# Mutational analysis of a nanobody designed against an Agenet domain-containing protein

The starting design is a 116-residue nanobody whose three complementarity-determining regions (CDRs) all rest against the target, an Agenet domain-containing protein from fabids, or possibly one domain of it. Every structure and effect described here comes from structure prediction, and binding has not been measured.

Target sequence: MRFLKNQKVEVCSKEEGFAGSFYEATILNPLYINGNEVFYKVEYKNLLEENETEPLVENVPQNEIRPLPPPLSNESGFSVNELVDVFANDGWWFGRITGKRGSYFSVYFPTTCDHIEYHVSLLRPHQDWVEQKWISYK

Starting nanobody: EVQLQASGGGLVQAGGSLRLSCAASRSLFKNSLLGWYRQAPGKQRELVASIGPFGGTNYPDSVKGRFAISRDNAENTVYLQMNSLKPEDTAVYYCNTKRFGGEPFWGQGTQVTVSS

In silico complex, binder last:
Amino acid sequence: MRFLKNQKVEVCSKEEGFAGSFYEATILNPLYINGNEVFYKVEYKNLLEENETEPLVENVPQNEIRPLPPPLSNESGFSVNELVDVFANDGWWFGRITGKRGSYFSVYFPTTCDHIEYHVSLLRPHQDWVEQKWISYK
Amino acid sequence: EVQLQASGGGLVQAGGSLRLSCAASRSLFKNSLLGWYRQAPGKQRELVASIGPFGGTNYPDSVKGRFAISRDNAENTVYLQMNSLKPEDTAVYYCNTKRFGGEPFWGQGTQVTVSS
Repeated sequence: MRFLKNQKVEVCSKEEGFAGSFYEATILNPLYINGNEVFYKVEYKNLLEENETEPLVENVPQNEIRPLPPPLSNESGFSVNELVDVFANDGWWFGRITGKRGSYFSVYFPTTCDHIEYHVSLLRPHQDWVEQKWISYK
Repeated sequence: EVQLQASGGGLVQAGGSLRLSCAASRSLFKNSLLGWYRQAPGKQRELVASIGPFGGTNYPDSVKGRFAISRDNAENTVYLQMNSLKPEDTAVYYCNTKRFGGEPFWGQGTQVTVSS
């Protein structure tokens, strides 16, 4: 799949410490490496360069990029064992709900082994991008 | 400007303790994976502790239970508490930061020497 200039995407890093995260970015342009591997220059929405004034820009391999997930309604709320992403550390992090306390949810993060409580406003239903299809678990 | 500086090393007897610290700029510390590594003469640099942006920690078996990493986000500082030190822990210890999408950034090391 090819991404278009100015398309909103998420970067899904495979690097140690960041697995299970999705960081919003915009496609600037494609880069071709050795004819077989495609990279994209992306500009991040919520991450800054070292100078803390300009958006972070980097070259990302195509297999670490997905489209922005379609919005899903959360009118039915969230349940224990539901798969979610939590907005934290300027990005979305995959987790599983383990408990509820009013408007707050306990979330276990399998890629970091953290267990933290978050307000419902920081949650979205988790979706996977597999073979150019969105998979919902809600 | 000092970007990443490890300190707190020294000479200590076996069974003793040391606490290393590493101060970073806010830009290197925020949302970063923080790590302590060591390198003995003639050996490859190896991870001894890491701590993620959420506070989750990871240790190799060689130091698990003896070393503890922590982070102070208000002071942009990462610590390594080393207890029950052994002569084989003798090495230069380095801290690093790794932010999303970035290369690891390394500081200067501090020598730890454990005498028998």

Numbering is sequential along each chain rather than by an antibody scheme. In CDR3, binder Phe100 sits among target Val11, Ser13, Phe18, Tyr23, Tyr44 and Leu47. Beside it, binder Lys98 and Arg99 form salt bridges with target Glu15 and Glu49, respectively. In CDR2, binder Phe54 lies against target Ala88, Asn89, Trp93, Asp114 and Ile116. In CDR1, binder Ser27 and Asn31 hydrogen-bond to target Glu52 and Asp90, respectively. Each variant is built on, and compared with, the parent sequence, meaning the best design up to that point.

## Leu33Ile and Glu103Pro

Binder Leu33 only grazes target Glu16, Gly17 and Phe18, while binder Glu103 has no persistent partner. Together, Leu33Ile and Glu103Pro are predicted to stabilize the complex, and both enter the parent sequence.

Ile33 settles against target Gly17 and Phe18, Pro103 remains without a partner, and binder Lys98 loses its salt bridge in this model. The β-branched isoleucine may fit the target loop better, although its effect cannot be separated from that of the proline.

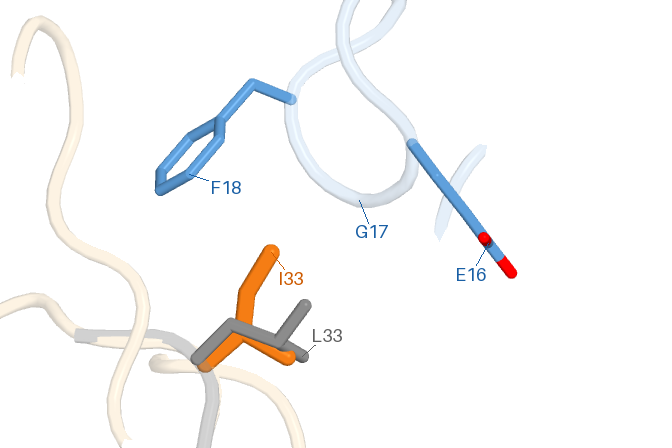
Leu33Ile, with the old side chain in gray, the new one in orange, and target Glu16, Gly17 and Phe18 in blue. Dashes in these pictures mark polar contacts in a single prediction; the text follows the consensus of the predictions, so the two can differ.

## Phe100Leu

Phe100Leu replaces the binder ring that occupies the target's aromatic pocket around Phe18, Tyr23 and Tyr44. Predicted affinity decreases sharply, and the parent sequence is retained.

Leucine still meets those aromatics and target Leu47 but no longer reaches Val11 or Ser13, and contacts shift in the other CDRs. In this background, the smaller side chain probably leaves the pocket underfilled.

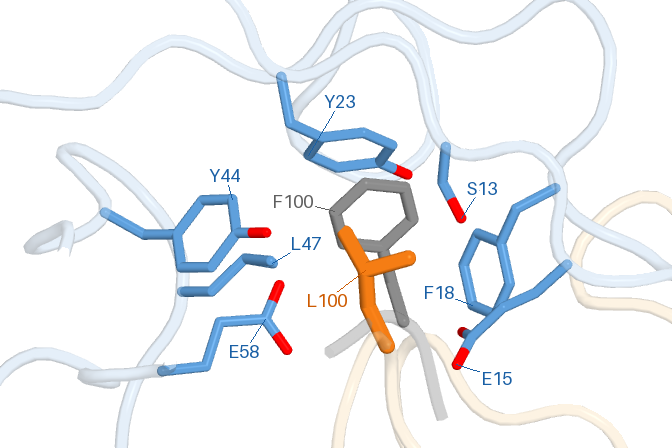
Phe100Leu among target Ser13, Phe18, Tyr23, Tyr44 and Leu47.

## Leu28Ile and Pro53Ser

Binder Leu28 makes no lasting contact here, whereas Pro53 rests against target Asn89 and Trp93. Combining Leu28Ile with Pro53Ser is predicted to be neutral, and neither is kept.

Ile28 brushes target Glu50, and Ser53 hydrogen-bonds to target Asn89. The new polar contact may roughly repay the lost proline packing.

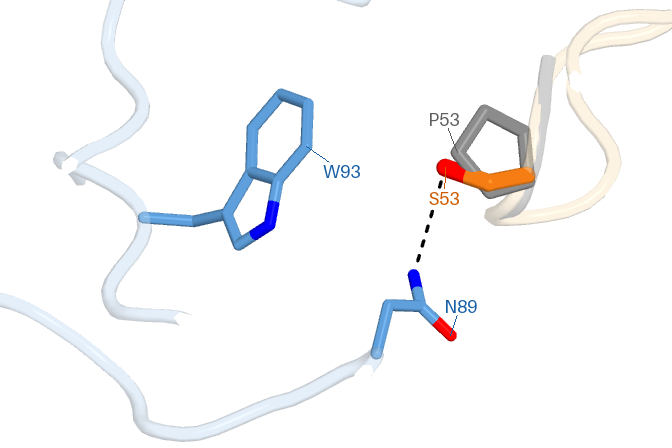
Pro53Ser beside target Asn89 and Trp93.

## Ser27Gly

Binder Ser27 lies against target Glu50 and Glu52, bonding to the latter through its backbone. With Ser27Gly the modelled interaction gets stronger, and this variant becomes the parent sequence.

Glycine makes only glancing contact with these glutamates, so the contacts do not explain the gain. Its backbone freedom may allow CDR1 a more favorable conformation.

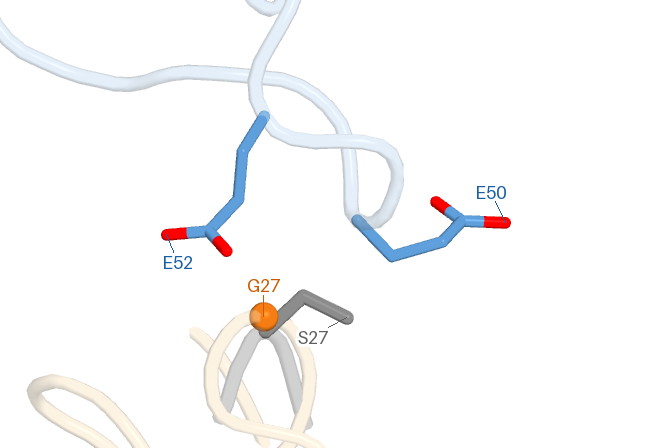
Ser27Gly next to target Glu50 and Glu52.

## Gly56Ser

Gly56Ser adds a hydroxyl group at a CDR2 position whose backbone already hydrogen-bonds to target Asp114. Predicted affinity is essentially unchanged, so the parent sequence keeps glycine.

Serine preserves the backbone bond and adds hydrogen bonds to target Asp114 and the backbone of Thr112. These may do little more than offset the cost of removing water from the polar groups.

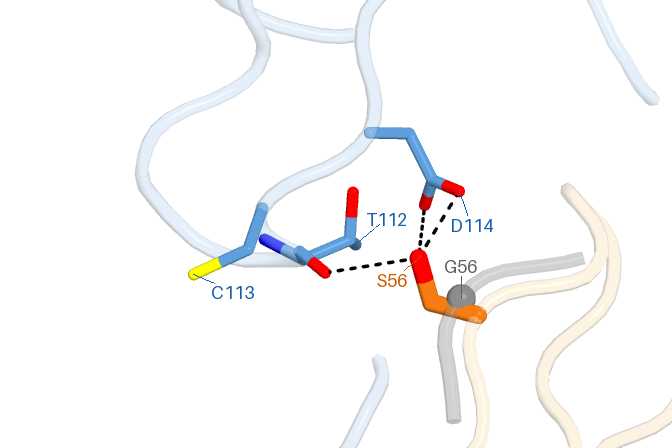
Gly56Ser alongside target Thr112, Cys113 and Asp114.

## Asn31Asp, Ile33Ala, Arg99Tyr and Phe100Leu

In the parent sequence, Asn31 bonds to target Asp90, Ile33 covers target Gly17 and Phe18, Arg99 engages target Glu50 and the Leu48 backbone, and Phe100 fills the aromatic pocket. Replacing them with aspartate, alanine, tyrosine and leucine, respectively, is predicted to destabilize the complex severely, and the variant is discarded.

Tyr99 keeps the backbone bond and lies against target Leu47, Leu48 and Leu56. However, Asp31 brings a negative charge close to target Asp90, Ala33 loses target Gly17, and Leu100 again falls short of target Val11 and Ser13. Repulsion and reduced packing plausibly both contribute.

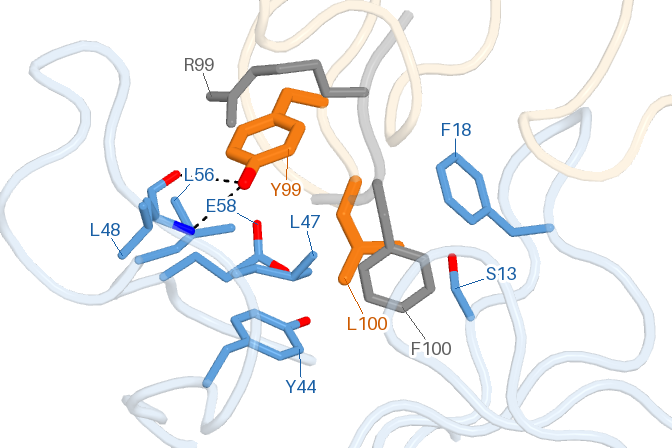
Phe100Leu and Arg99Tyr with target Phe18, Tyr44, Leu47, Leu48 and Leu56.

## Gly56Ser and Phe100Leu

This variant pairs Gly56Ser, at the backbone contact with target Asp114, with Phe100Leu in the aromatic pocket. It is far inferior by the score and is not carried forward.

Ser56 now only skims target Thr112, Cys113 and Asp114, Leu100 shows the same shortened reach, and binder Arg26 loses a salt bridge to target Glu52. Without its hydrogen bonds, the serine apparently offers no compensation for the missing ring.

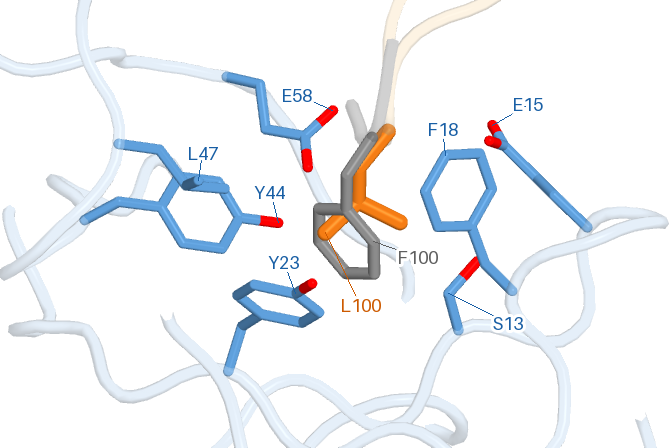
Phe100Leu surrounded by target Ser13, Phe18, Tyr23, Tyr44 and Leu47.

## Asn31His, Phe54Thr, Lys98Asn and Phe105His

Binder Asn31 bonds to target Asp90, and Phe54 covers the target patch around Trp93 and Ile116. Binder Lys98 again bridges to target Glu15 in the current parent sequence, while Phe105 lightly contacts target Glu50. Together, Asn31His, Phe54Thr, Lys98Asn and Phe105His are predicted to be strongly deleterious, and none is kept.

The nanobody can no longer be placed reliably, so no new contacts can be assigned. Removing an aromatic anchor and a complementary charge at once is a plausible cause.

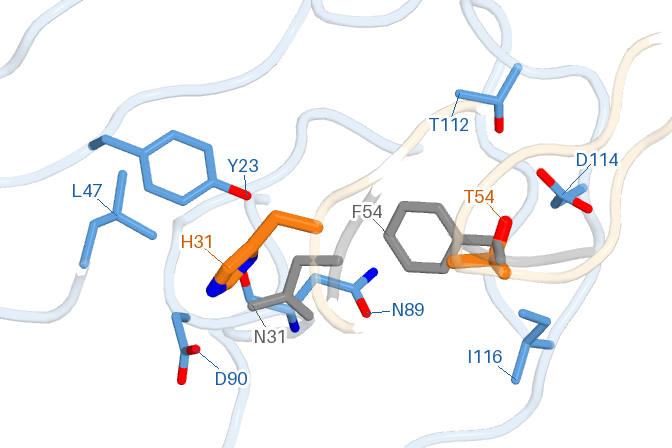
Phe54Thr and Asn31His, laid onto the earlier design's pose, near target Asn89, Asp90, Asp114 and Ile116.

## Gly27Leu, Leu28Phe, Gly55Phe and Arg99His

Binder Gly27 and Leu28 lie by target Glu50, Gly55 grazes target Asp114, and Arg99 bonds to the backbone of target Leu48. With Gly27Leu, Leu28Phe, Gly55Phe and Arg99His, the modelled interaction gets much weaker, leaving the parent sequence in place.

The prediction yields no trustworthy binding geometry. Bulky replacements for glycine may distort the loops, and histidine largely gives up a positive charge suited to this acidic surface, but both explanations are conjectural.

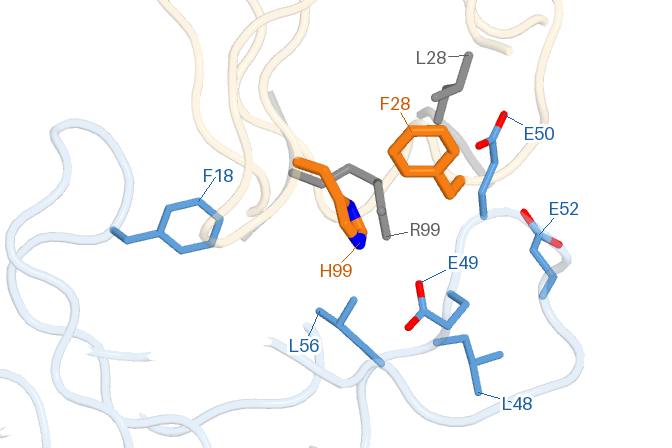
Arg99His and Leu28Phe with target Leu48, Glu49, Glu50 and Glu52.

## Pro53Gln, Gly56Ser, Phe100Leu and Gly102Glu

Binder Pro53 touches target Asn89, Gly56 bonds to target Asp114, Phe100 occupies the aromatic pocket, and Gly102 has no regular partner. When Pro53Gln, Gly56Ser, Phe100Leu and Gly102Glu are combined, predicted affinity increases, and all four pass into the parent sequence.

Gln53 stays against target Asn89, while Ser56 hydrogen-bonds to target Asp114 and the backbones of Thr112 and Cys113. Leu100 contacts target Phe18, Tyr23 and Tyr44, and the backbone of binder Gly101 gains a bond to target Glu15. Binder Glu102 sits near target Glu49, which would ordinarily be repulsive.

Because Gly56Ser with Phe100Leu is strongly disfavored in the same background, the reversal depends on Pro53Gln, Gly102Glu or both. They may adjust the loops so that the added hydrogen bonds form and leucine suffices in the pocket.

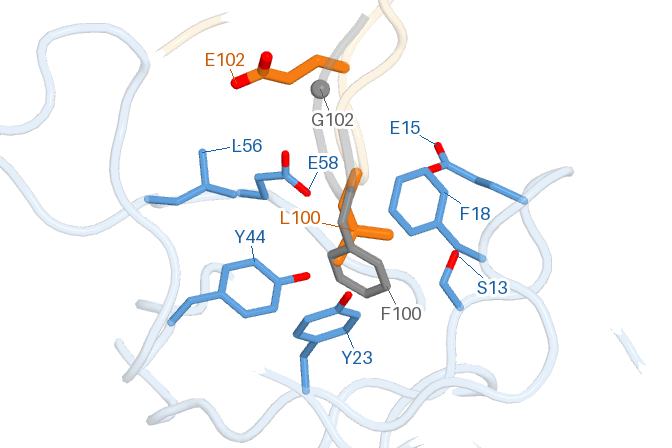
Phe100Leu and Gly102Glu with target Glu15, Phe18, Tyr23, Tyr44 and Glu58.

## Gly27Asp and Lys30Arg

Binder Gly27 is in marginal contact with target Glu50 and Glu52, and Lys30 forms a salt bridge with target Asp90. Gly27Asp with Lys30Arg is predicted to destabilize the complex markedly, and both are dropped.

Asp27 presses against the like-charged target Glu52, while Arg30, although still positive, does not maintain the salt bridge. Binder Ser56 also loses its bond to target Cys113. Poorer charge complementarity along CDR1 is the likely explanation.

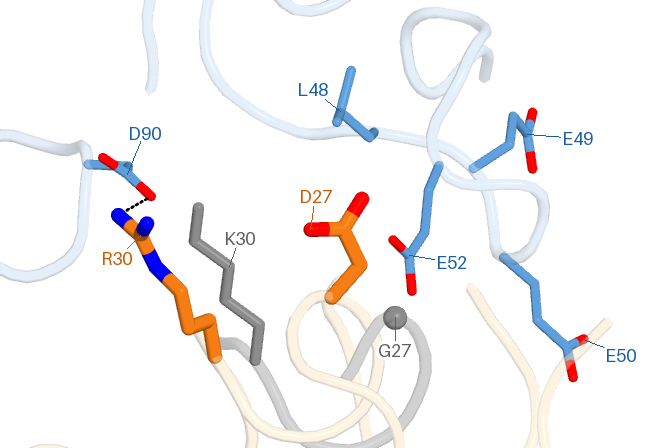
Gly27Asp and Lys30Arg near target Glu50, Glu52 and Asp90.

## Leu28Thr, Asn31Ser, Phe54Trp and Glu102Asp

Binder Leu28 rests on target Glu50, Asn31 bonds to target Asn89 and Asp90, Phe54 covers the target's Trp93 patch, and Glu102 neighbors target Glu49. Predicted affinity decreases steeply with Leu28Thr, Asn31Ser, Phe54Trp and Glu102Asp, so the parent sequence stands.

The modelled placement is too uncertain for contacts to be read. Tryptophan may be too large for the patch and serine too short to replace asparagine, but neither effect is isolated.

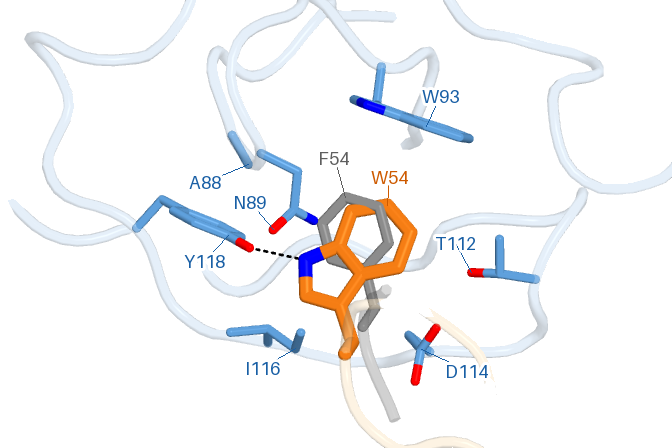
Phe54Trp with target Ala88, Trp93, Asp114, Ile116 and Tyr118.

## Leu28Gln, Asn31Lys, Ile33Val and Gly101Ser

In the parent sequence, Leu28 meets target Glu50, Asn31 engages target Leu47, Asn89 and Asp90, Ile33 covers target Gly17 and Phe18, and Gly101 bonds to target Glu15. The variant carrying Leu28Gln, Asn31Lys, Ile33Val and Gly101Ser is greatly inferior by the score and is set aside.

Lys31 gains a salt bridge to target Asp90, and Ser101 a hydrogen bond to target Glu58. Yet binder Lys30 and Arg26 lose their salt bridges, Gln28 leaves target Glu50, and Val33 loses target Phe18. The new lysine seems to displace an existing ion pair while packing deteriorates elsewhere.

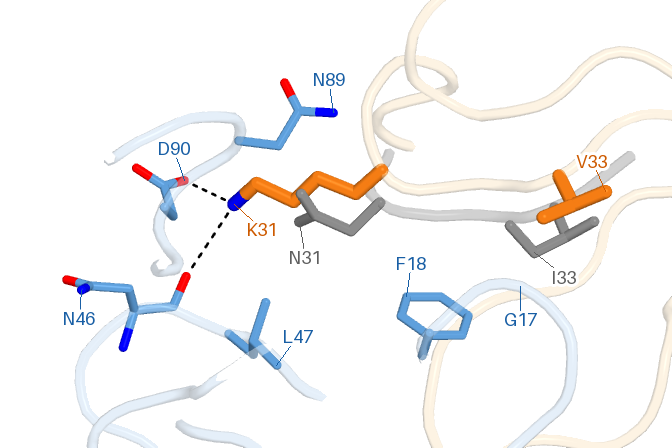
Asn31Lys and Ile33Val with target Gly17, Phe18, Leu47, Asn89 and Asp90.

## Arg26His, Gly27Tyr, Lys30His and Leu100Asn

Binder Arg26 and Lys30 pair with target Glu52 and Asp90, respectively, Gly27 skirts the acidic loop, and Leu100 sits in the aromatic pocket. With Arg26His, Gly27Tyr, Lys30His and Leu100Asn, the modelled interaction gets weaker, and the mutations are not adopted.

Neither histidine forms a salt bridge, although His30 hydrogen-bonds to target Asp90. Tyr27 leans on target Glu50, and Asn100 bonds to target Ser13 but loses Tyr44. These new contacts probably compensate only partly for the lost charges and nonpolar packing.

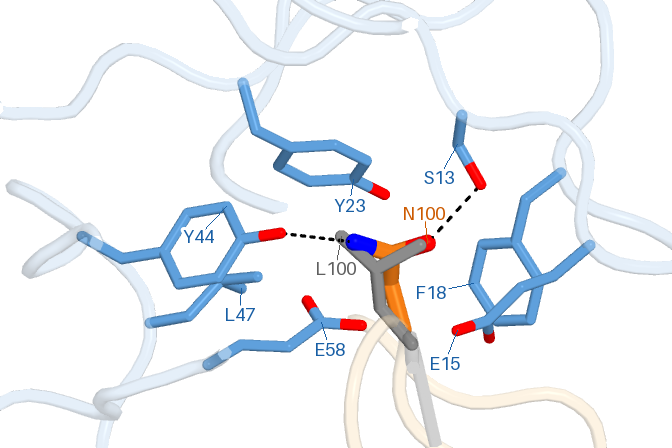
Leu100Asn among target Ser13, Phe18, Tyr23 and Tyr44.

## Gln53Val

Binder Gln53 lies against target Asn89. Gln53Val is predicted to be neutral, and glutamine stays in the parent sequence.

Valine contacts target Phe18 and Trp93 as well as Asn89, but the wider packing brings no computed advantage. This suggests that the glutamine amide is not itself essential.

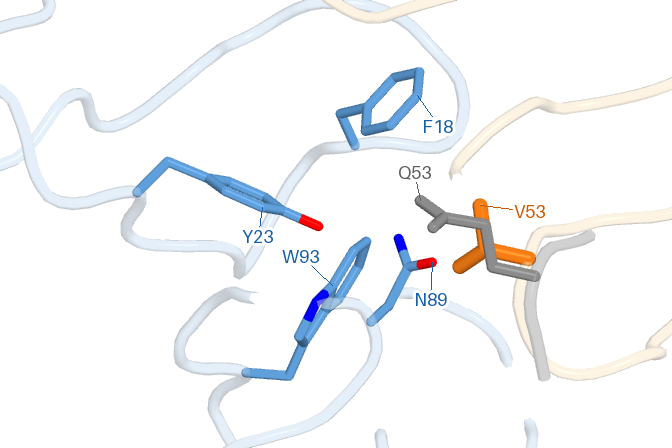
Gln53Val near target Phe18, Tyr23, Asn89 and Trp93.

## Asn31Gly and Gln53Pro

Asn31Gly removes the binder side chain that touches target Leu47 and bonds to Asp90 and the Asn89 backbone. Gln53Pro restores the original proline at a position contacting target Asn89. The pair is predicted to be deleterious and is not retained.

Gly31 makes only faint contact with target Phe18 and Asn89, Pro53 rests on target Trp93, and binder Arg26 loses its salt bridge. The missing asparagine bonds are a likely cause, although proline may also constrain CDR2.

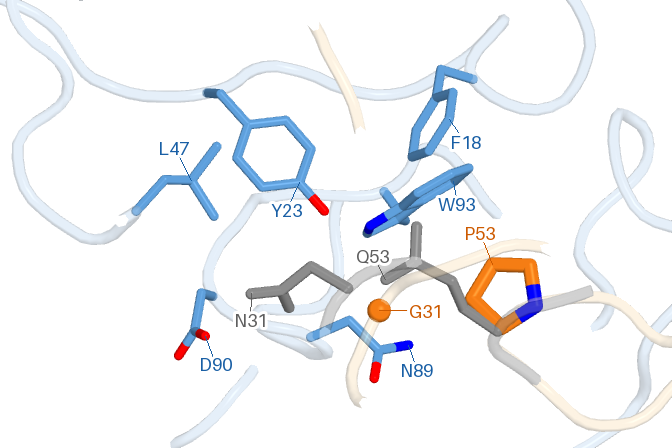
Asn31Gly and Gln53Pro with target Phe18, Leu47, Asn89, Asp90 and Trp93.

## The final design and the preferences of the target

The best design carries Ser27Gly, Leu33Ile, Pro53Gln, Gly56Ser, Phe100Leu, Gly102Glu and Glu103Pro. It is far superior to the starting nanobody by the score, and its interface is predicted with confidence.

Final nanobody: EVQLQASGGGLVQAGGSLRLSCAASRGLFKNSILGWYRQAPGKQRELVASIGQFGSTNYPDSVKGRFAISRDNAENTVYLQMNSLKPEDTAVYYCNTKRLGEPPFWGQGTQVTVSS

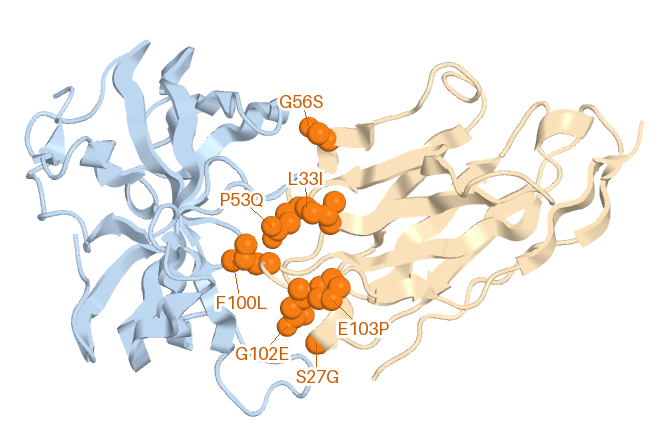
The final complex, with the target in pale blue, the binder in pale orange, and side chains that differ from the start as orange spheres.

The predictions favor hydrophobic anchors at binder positions 54 and 100. Phenylalanine at 54 suits the target patch around Trp93 and Ile116. At 100, the pocket lined by target Phe18, Tyr23 and Tyr44 takes phenylalanine, with leucine favored only alongside the accompanying CDR2 and CDR3 mutations. Binder Ile33 extends the packing to target Gly17 and Phe18.

Around these anchors, the models favor groups that complement an acidic surface. Binder Arg26, Lys30 and Lys98 pair with target Glu52, Asp90 and Glu15, respectively, while binder Asn31, Ser56, Arg99 and the Gly101 backbone supply hydrogen bonds. Glycine is preferred at binder position 27, and position 53 accepts glutamine or valine.

The predictions argue against acidic residues at binder positions 27 and 31, replacement of Phe54 or Asn31, smaller side chains at 33, and loss of the positive charges, although these cautions all rest on variants with several mutations. Added contacts alone do not ensure a predicted gain, particularly when they displace existing salt bridges.